Student: What surface of the molybdopterin synthase catalytic subunit does this antibody Fv cover?

The bacterial target: MTIKICDVAFEPFSEIQTFQNALALNGKFGATSIFIGTMRDFNDGDDVQAMMLEHYDGMTQKQLTKMVTTTKSKWQILDFLIVHRIGEILPNEPIVLVAVWSAHRNEAFEACRYLMEELKANAPFWKLEKLATNQNRWVSKF

The starting binder: VH: QVQLVQSGAEVKKPGASVKVSCKAFGYNFLRYLMHWVRQAPGQGLEWVGMITPRAGMTRYAQKFQGRVTMTRDTSISTAYMELSRLRSDDTAVYYCARTSFSGGSSDGSWGQGTMVTVSS VL: DIQMTQSPSSVSASVGDRVTIACQASQYIGNFLNWYQQRPGKAPQLLIYAASNLRSGVPSRFSGSGSGTDFTLTINSLQPEDFATYYCQQDVPGPWTFGGGTKLEIK

Predicted starting complex, target first:
Amino acid sequence: MTIKICDVAFEPFSEIQTFQNALALNGKFGATSIFIGTMRDFNDGDDVQAMMLEHYDGMTQKQLTKMVTTTKSKWQILDFLIVHRIGEILPNEPIVLVAVWSAHRNEAFEACRYLMEELKANAPFWKLEKLATNQNRWVSKF
Amino acid sequence: QVQLVQSGAEVKKPGASVKVSCKAFGYNFLRYLMHWVRQAPGQGLEWVGMITPRAGMTRYAQKFQGRVTMTRDTSISTAYMELSRLRSDDTAVYYCARTSFSGGSSDGSWGQGTMVTVSS
Amino acid sequence: DIQMTQSPSSVSASVGDRVTIACQASQYIGNFLNWYQQRPGKAPQLLIYAASNLRSGVPSRFSGSGSGTDFTLTINSLQPEDFATYYCQQDVPGPWTFGGGTKLEIK
Repeated sequence: MTIKICDVAFEPFSEIQTFQNALALNGKFGATSIFIGTMRDFNDGDDVQAMMLEHYDGMTQKQLTKMVTTTKSKWQILDFLIVHRIGEILPNEPIVLVAVWSAHRNEAFEACRYLMEELKANAPFWKLEKLATNQNRWVSKF
Repeated sequence: QVQLVQSGAEVKKPGASVKVSCKAFGYNFLRYLMHWVRQAPGQGLEWVGMITPRAGMTRYAQKFQGRVTMTRDTSISTAYMELSRLRSDDTAVYYCARTSFSGGSSDGSWGQGTMVTVSS
Repeated sequence: DIQMTQSPSSVSASVGDRVTIACQASQYIGNFLNWYQQRPGKAPQLLIYAASNLRSGVPSRFSGSGSGTDFTLTINSLQPEDFATYYCQQDVPGPWTFGGGTKLEIK
């Protein structure tokens, strides 16, 4: 299981391939569920030109560890990969990758969905957005 | 070595504007955000605002809204702070300071400061 | 905005003394607190980040403690180079705020 915080753009499909190649689970997984969140050029009806994410490493580690621990208690899964971008993000850049490997598809789908909903609701990222009108909008998380 | 080098001292009359520069060396300018902090003679530190390097997103202290403009030129790794309609209580040393997007880090690099004196 | 109340505003002490400086936040800030040292005519320099972590190169006679709203900087066995002004600063994302400073003077 790996949680990776990146302050530069990452390549989701490369991250998945590299992680899967390193797994000692050949023949054990029958399902992989993948979510890739990407920066859109709009939010809440406004054109968004850029956003900034900040985090605090100690808080990030606590919250992500808790989410993973809870997920593992709810579903039988083989492994996870979470990659989350911070810093300045432009449209079409990946923000988050969640990948779940499990023996069967139900666990993969449900665990992946749960992790994404928990990241969105409870991950300790603070966000600032730049709108097309050159207004800055601070969207506080935590 | 990380280094932030600021422009030289300025003397201005009330009502004028001043633009202070902060040139960055020894790191990837696009991976850090820049803060501006001022210190009046004999006084404490006061946050003025911040700017992000790639998109130029800004946030200013409420006290400076409408009088401060922060910009940057990524081609020369330089941040700028412009303060307009100067008055005598704007006399201070102005510092740039960079931070990472990971708060609580050991990265506390500051410029040497730029003295701005506002007098008639 | 988060107000930072720092005390005392000044301290007179001798080389070898132990000095304690307090900082209180107006609301919960977890461990998102930094301590700076500023010598006359110089830029502030980071001593302690995340409440208790010494920056590389900072002598072990400096220590930071606290979390939530109440924080302390301690200097054990003062040296001549420690006579300076000290500031706390919160760095919760958003506007920075600083304590009013503590001037440490030689007795």

Tutor: It covers strands and adjoining loops, where the target's hydrophobic M52, Y56, W126 and W138 lie among acidic D7, E54, E88 and E93. Binder residues are marked HC (heavy chain) or LC (light chain), and numbering is sequential along each chain. All structures and effects here are a model's predictions, plausible but unverified by measurement.

Student: LC P93, in CDR-L3, rests against target E54, Y56, W126 and W138. What is the expected affinity change for the LC P93Q variant?

Tutor: A decrease, so the start remains the running best. Glutamine keeps only W138, and HC M57 loses target M51 and M52, although LC V92 picks up target F142. The compact, rigid proline probably fits this aromatic patch better than a flexible polar chain.

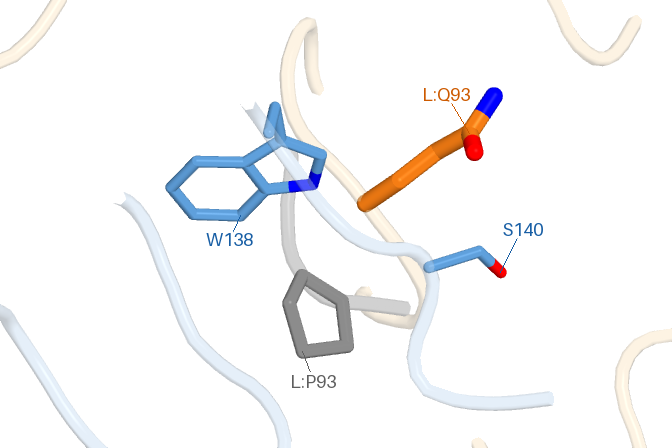
LC P93Q near target W138 and S140, with the old binder laid onto the new pose: old side chain gray, new one orange, target residues blue. These views use one predicted model apiece and draw its polar contacts as dashes; only those that persist from model to model count as bonds in the text.

Student: HC G103, in CDR-H3, forms a backbone-to-backbone hydrogen bond with target H55. What is the net effect of HC G103P on binding?

Tutor: No net effect is predicted, and glycine stays. Proline has no amide hydrogen to donate and loses that bond, while HC M50 loses target M52. New packing between the proline and target E54 may compensate.

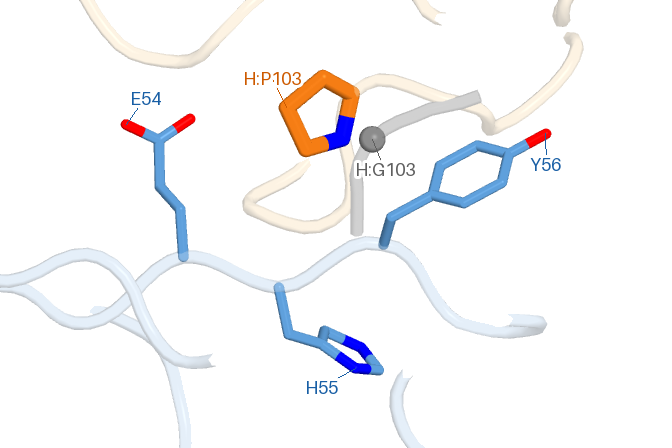
HC G103P beside target E54, H55 and Y56.

Student: HC G56, in CDR-H2, only grazes target E88 and K130. Judge the HC G56Y variant: does binding drop?

Tutor: Yes, predicted binding drops sharply. The variant cannot be placed reliably, so its contacts are unknown. Perhaps the ring has no room, or the loop needs a backbone shape that glycine adopts more easily.

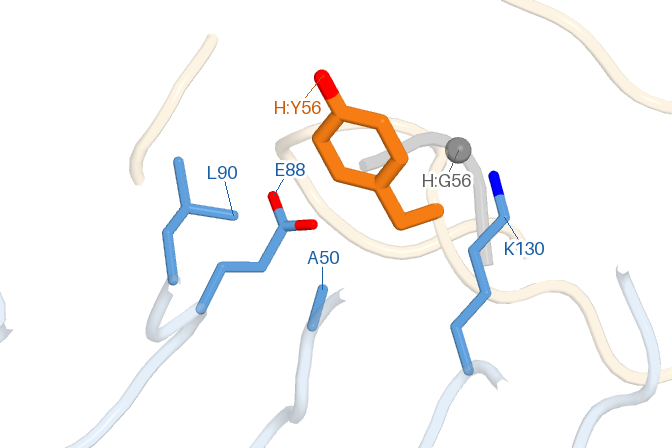
HC G56Y laid onto the earlier design's pose, with target A50, E88, L90 and K130.

Student: LC G94, in CDR-L3, just brushes target W138. Would the LC G94K variant be preferred over the running best?

Tutor: Yes, it is predicted to bind better and becomes the running best. Lysine forms a salt bridge with target E54. Pairing with that carboxylate apparently outweighs the packing that LC P93 loses against target E54 and W126.

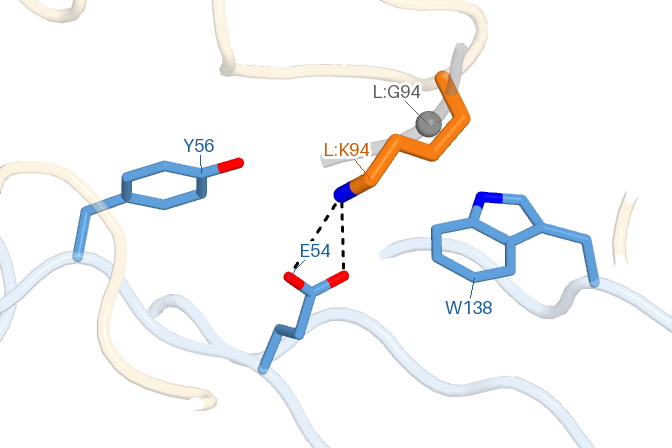
LC G94K with target E54, Y56 and W138.

Student: LC F32, in CDR-L1, lies against target Y56 and M59. Briefly: LC F32Y and binding?

Tutor: No real effect is expected, so phenylalanine stays. Tyrosine holds on to Y56 but loses M59, and its hydroxyl seems to add nothing useful.

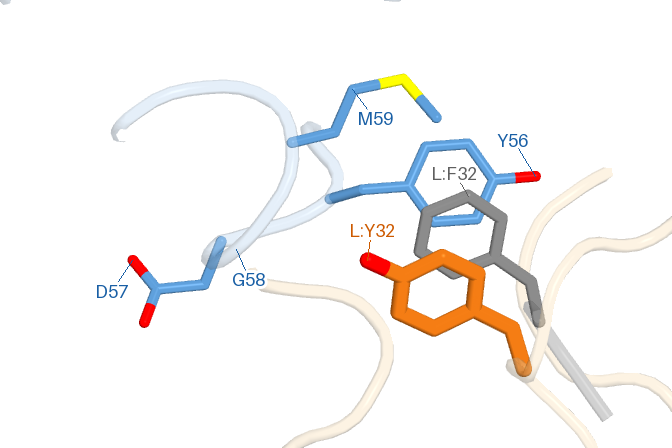
LC F32Y near target Y56, D57, G58 and M59.

Student: With LC K94 in place, HC G103 still bonds to the backbone of target H55. Does HC G103P bring about stronger binding in this background?

Tutor: No, modelled binding weakens. Proline contacts target E54 and Y56 but again gives up the hydrogen bond, which is the likely cost. The contacts don't explain why the trade is poorer this time.

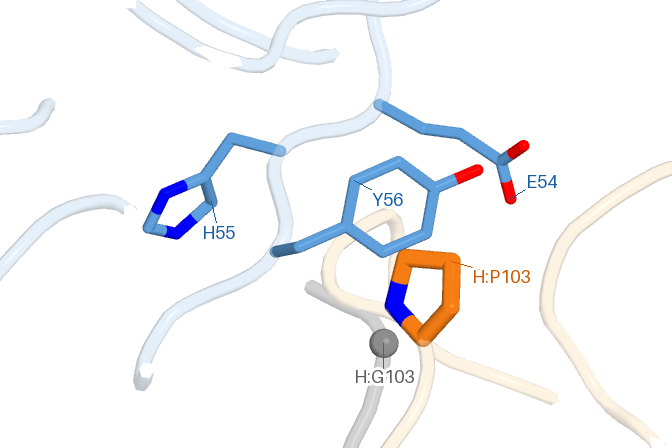
HC G103P in the LC K94 background, with target E54, H55 and Y56.

Student: LC D91, in CDR-L3, has a backbone hydrogen bond to target Y56. What affinity change is expected for LC D91N?

Tutor: None to speak of, and aspartate stays. The bond persists, presumably because a backbone interaction needs no side-chain charge. LC V92 gains contact with target Y56, to no evident benefit.

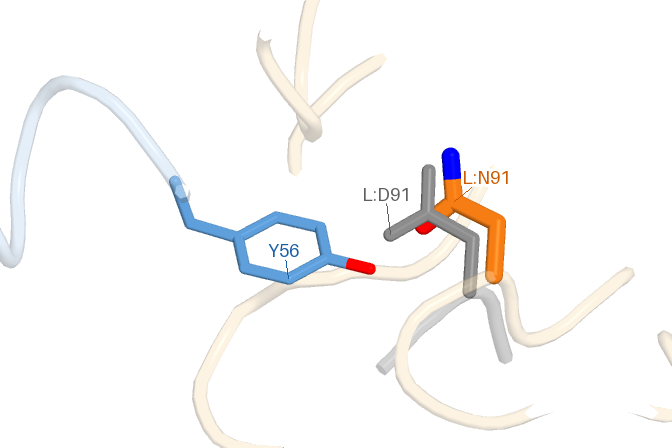
LC D91N next to target Y56.

Student: HC F101, in CDR-H3, presses against target M52, G87 and E88, and its backbone bonds to that of target H55. What is the net effect when the running best takes the HC F101L substitution?

Tutor: A large net loss in predicted binding. No trustworthy pose emerges, so the reason is tentative: the shorter, branched leucine may fail to cover the surface beneath the flat ring.

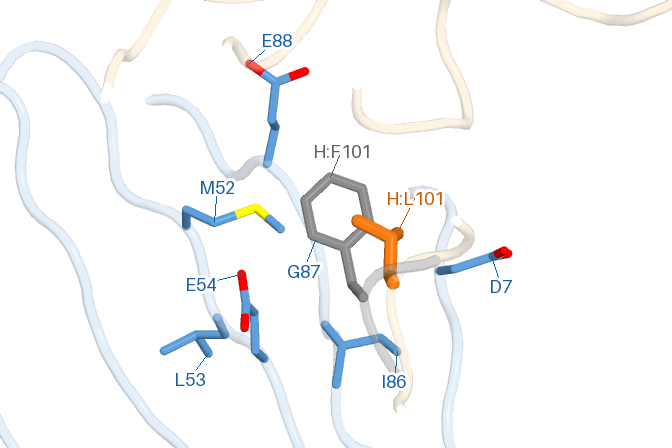
HC F101L among target residues including M52, G87 and E88.

Student: Back to HC G103 and its backbone bond with target H55. Judge the HC G103L variant: does binding drop?

Tutor: No, computed binding climbs, and HC L103 joins LC K94 in the running best. Leucine packs against target E54 and Y56 as proline does, but also preserves the H55 bond. Having both probably explains the gain, even though LC D91 and LC V92 lose backbone hydrogen bonds to target Y56.

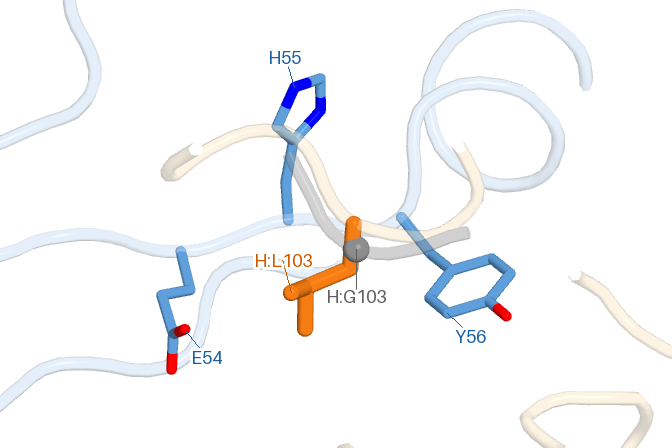
HC G103L beside target E54, H55 and Y56.

Student: LC V92, in CDR-L3, sits against target Y56 and W126. Would LC V92P be preferred for engaging the target?

Tutor: Yes, it is expected to bind better, and it is carried forward. Proline touches the same aromatics. LC D91 regains its bond to target Y56, despite now lying near the like charge of target E54, and HC M50 gains contact with target M52. Proline may stiffen the loop in a shape that suits the site.

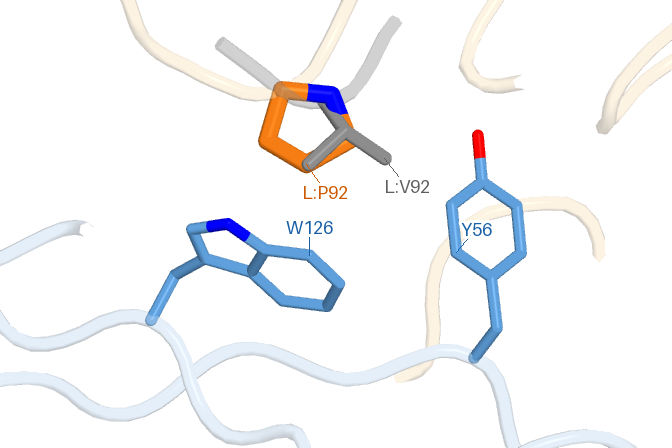
LC V92P with target Y56 and W126.

Student: HC G108, in CDR-H3, has no lasting contact with the target. In short, what does HC G108L do to binding?

Tutor: Essentially nothing in the predictions, so it is not kept. Leucine finds no steady partner either. A backbone hydrogen bond to target Y56 is gained at LC N31 and lost at LC D91, possibly an even exchange.

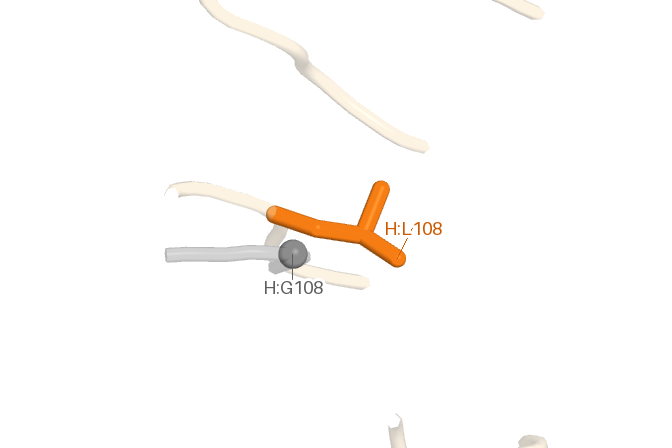
HC G108L, with no target residue close enough to draw.

Student: HC S106, in the same loop, also lacks a consistent target contact. Does HC S106G give stronger binding than the running best?

Tutor: No, predicted binding is about the same, and serine stays. Glycine doesn't engage the target either, suggesting that the hydroxyl contributes little.

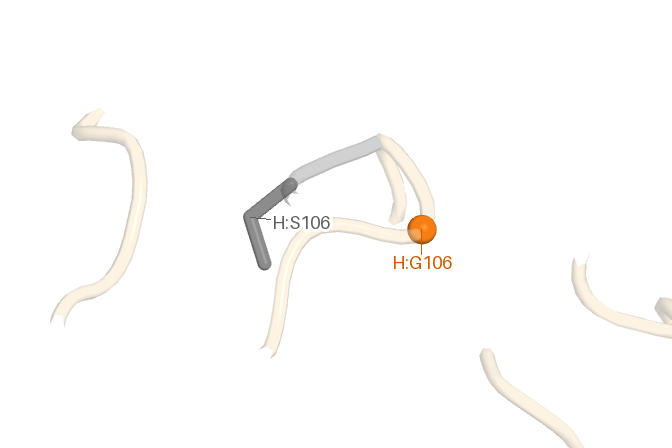
HC S106G, with the old binder laid onto the new pose and no target residue within drawing range.

Student: HC F101 now covers target M52 and G87 and retains its backbone bond to target H55. What is the expected affinity change for HC F101M?

Tutor: A decrease. Methionine keeps those contacts, though HC M50 loses target M52. Taken with the leucine variant, this suggests that hydrophobicity alone is not enough and that the ring's broad, rigid shape matters.

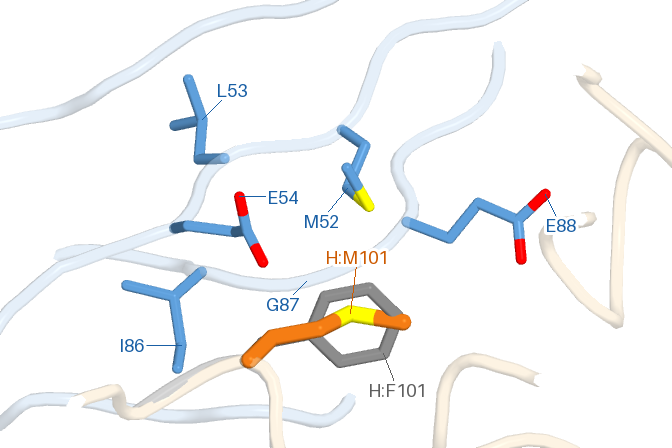
HC F101M among target residues including M52, I86 and G87.

Student: HC L30, in CDR-H1, makes only glancing contact with target E88. What net effect does HC L30V have on binding?

Tutor: No net effect is computed, and leucine stays. The shorter valine has no persistent target contact, so the original touch probably matters little.

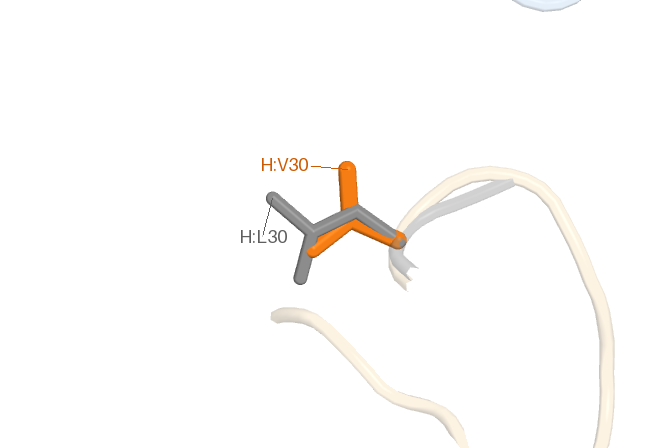
HC L30V, with no target residue near enough to show.

Student: Which design ranks best overall?

Tutor: The one carrying LC G94K + HC G103L + LC V92P. It is predicted to bind far better than the start, with a confidently modelled interface.

Its sequence: VH: QVQLVQSGAEVKKPGASVKVSCKAFGYNFLRYLMHWVRQAPGQGLEWVGMITPRAGMTRYAQKFQGRVTMTRDTSISTAYMELSRLRSDDTAVYYCARTSFSLGSSDGSWGQGTMVTVSS VL: DIQMTQSPSSVSASVGDRVTIACQASQYIGNFLNWYQQRPGKAPQLLIYAASNLRSGVPSRFSGSGSGTDFTLTINSLQPEDFATYYCQQDPPKPWTFGGGTKLEIK

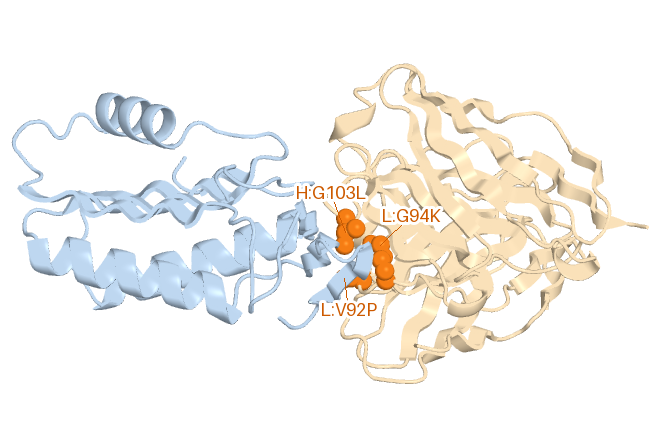
The whole final complex, target pale blue and binder pale orange, with side chains that differ from the start as orange spheres.

Student: What does this target want from a binder?

Tutor: Around target E54, H55 and Y56, the predictions favor a positive side chain at LC 94 to pair with E54, and a hydrophobic one at HC 103 that leaves the backbone free to bond with H55. They favor prolines at LC 92 and LC 93 against target Y56, W126 and W138, and phenylalanine at HC 101 over target M52 and G87. Either phenylalanine or tyrosine serves at LC 32.

The modelled interface also includes salt bridges from HC R31 to target D7 and from HC R54 to target E93, a hydrogen bond from HC T52 to target E88, and HC M57 lying across the strands, though no variant tests these positions.

Substitutions at the fringe, at HC 30, HC 106 and HC 108, change little. The predictions argue against tyrosine at HC 56, leucine or methionine at HC 101, glutamine at LC 93, and a proline at HC 103 that buys packing at the price of a backbone hydrogen bond.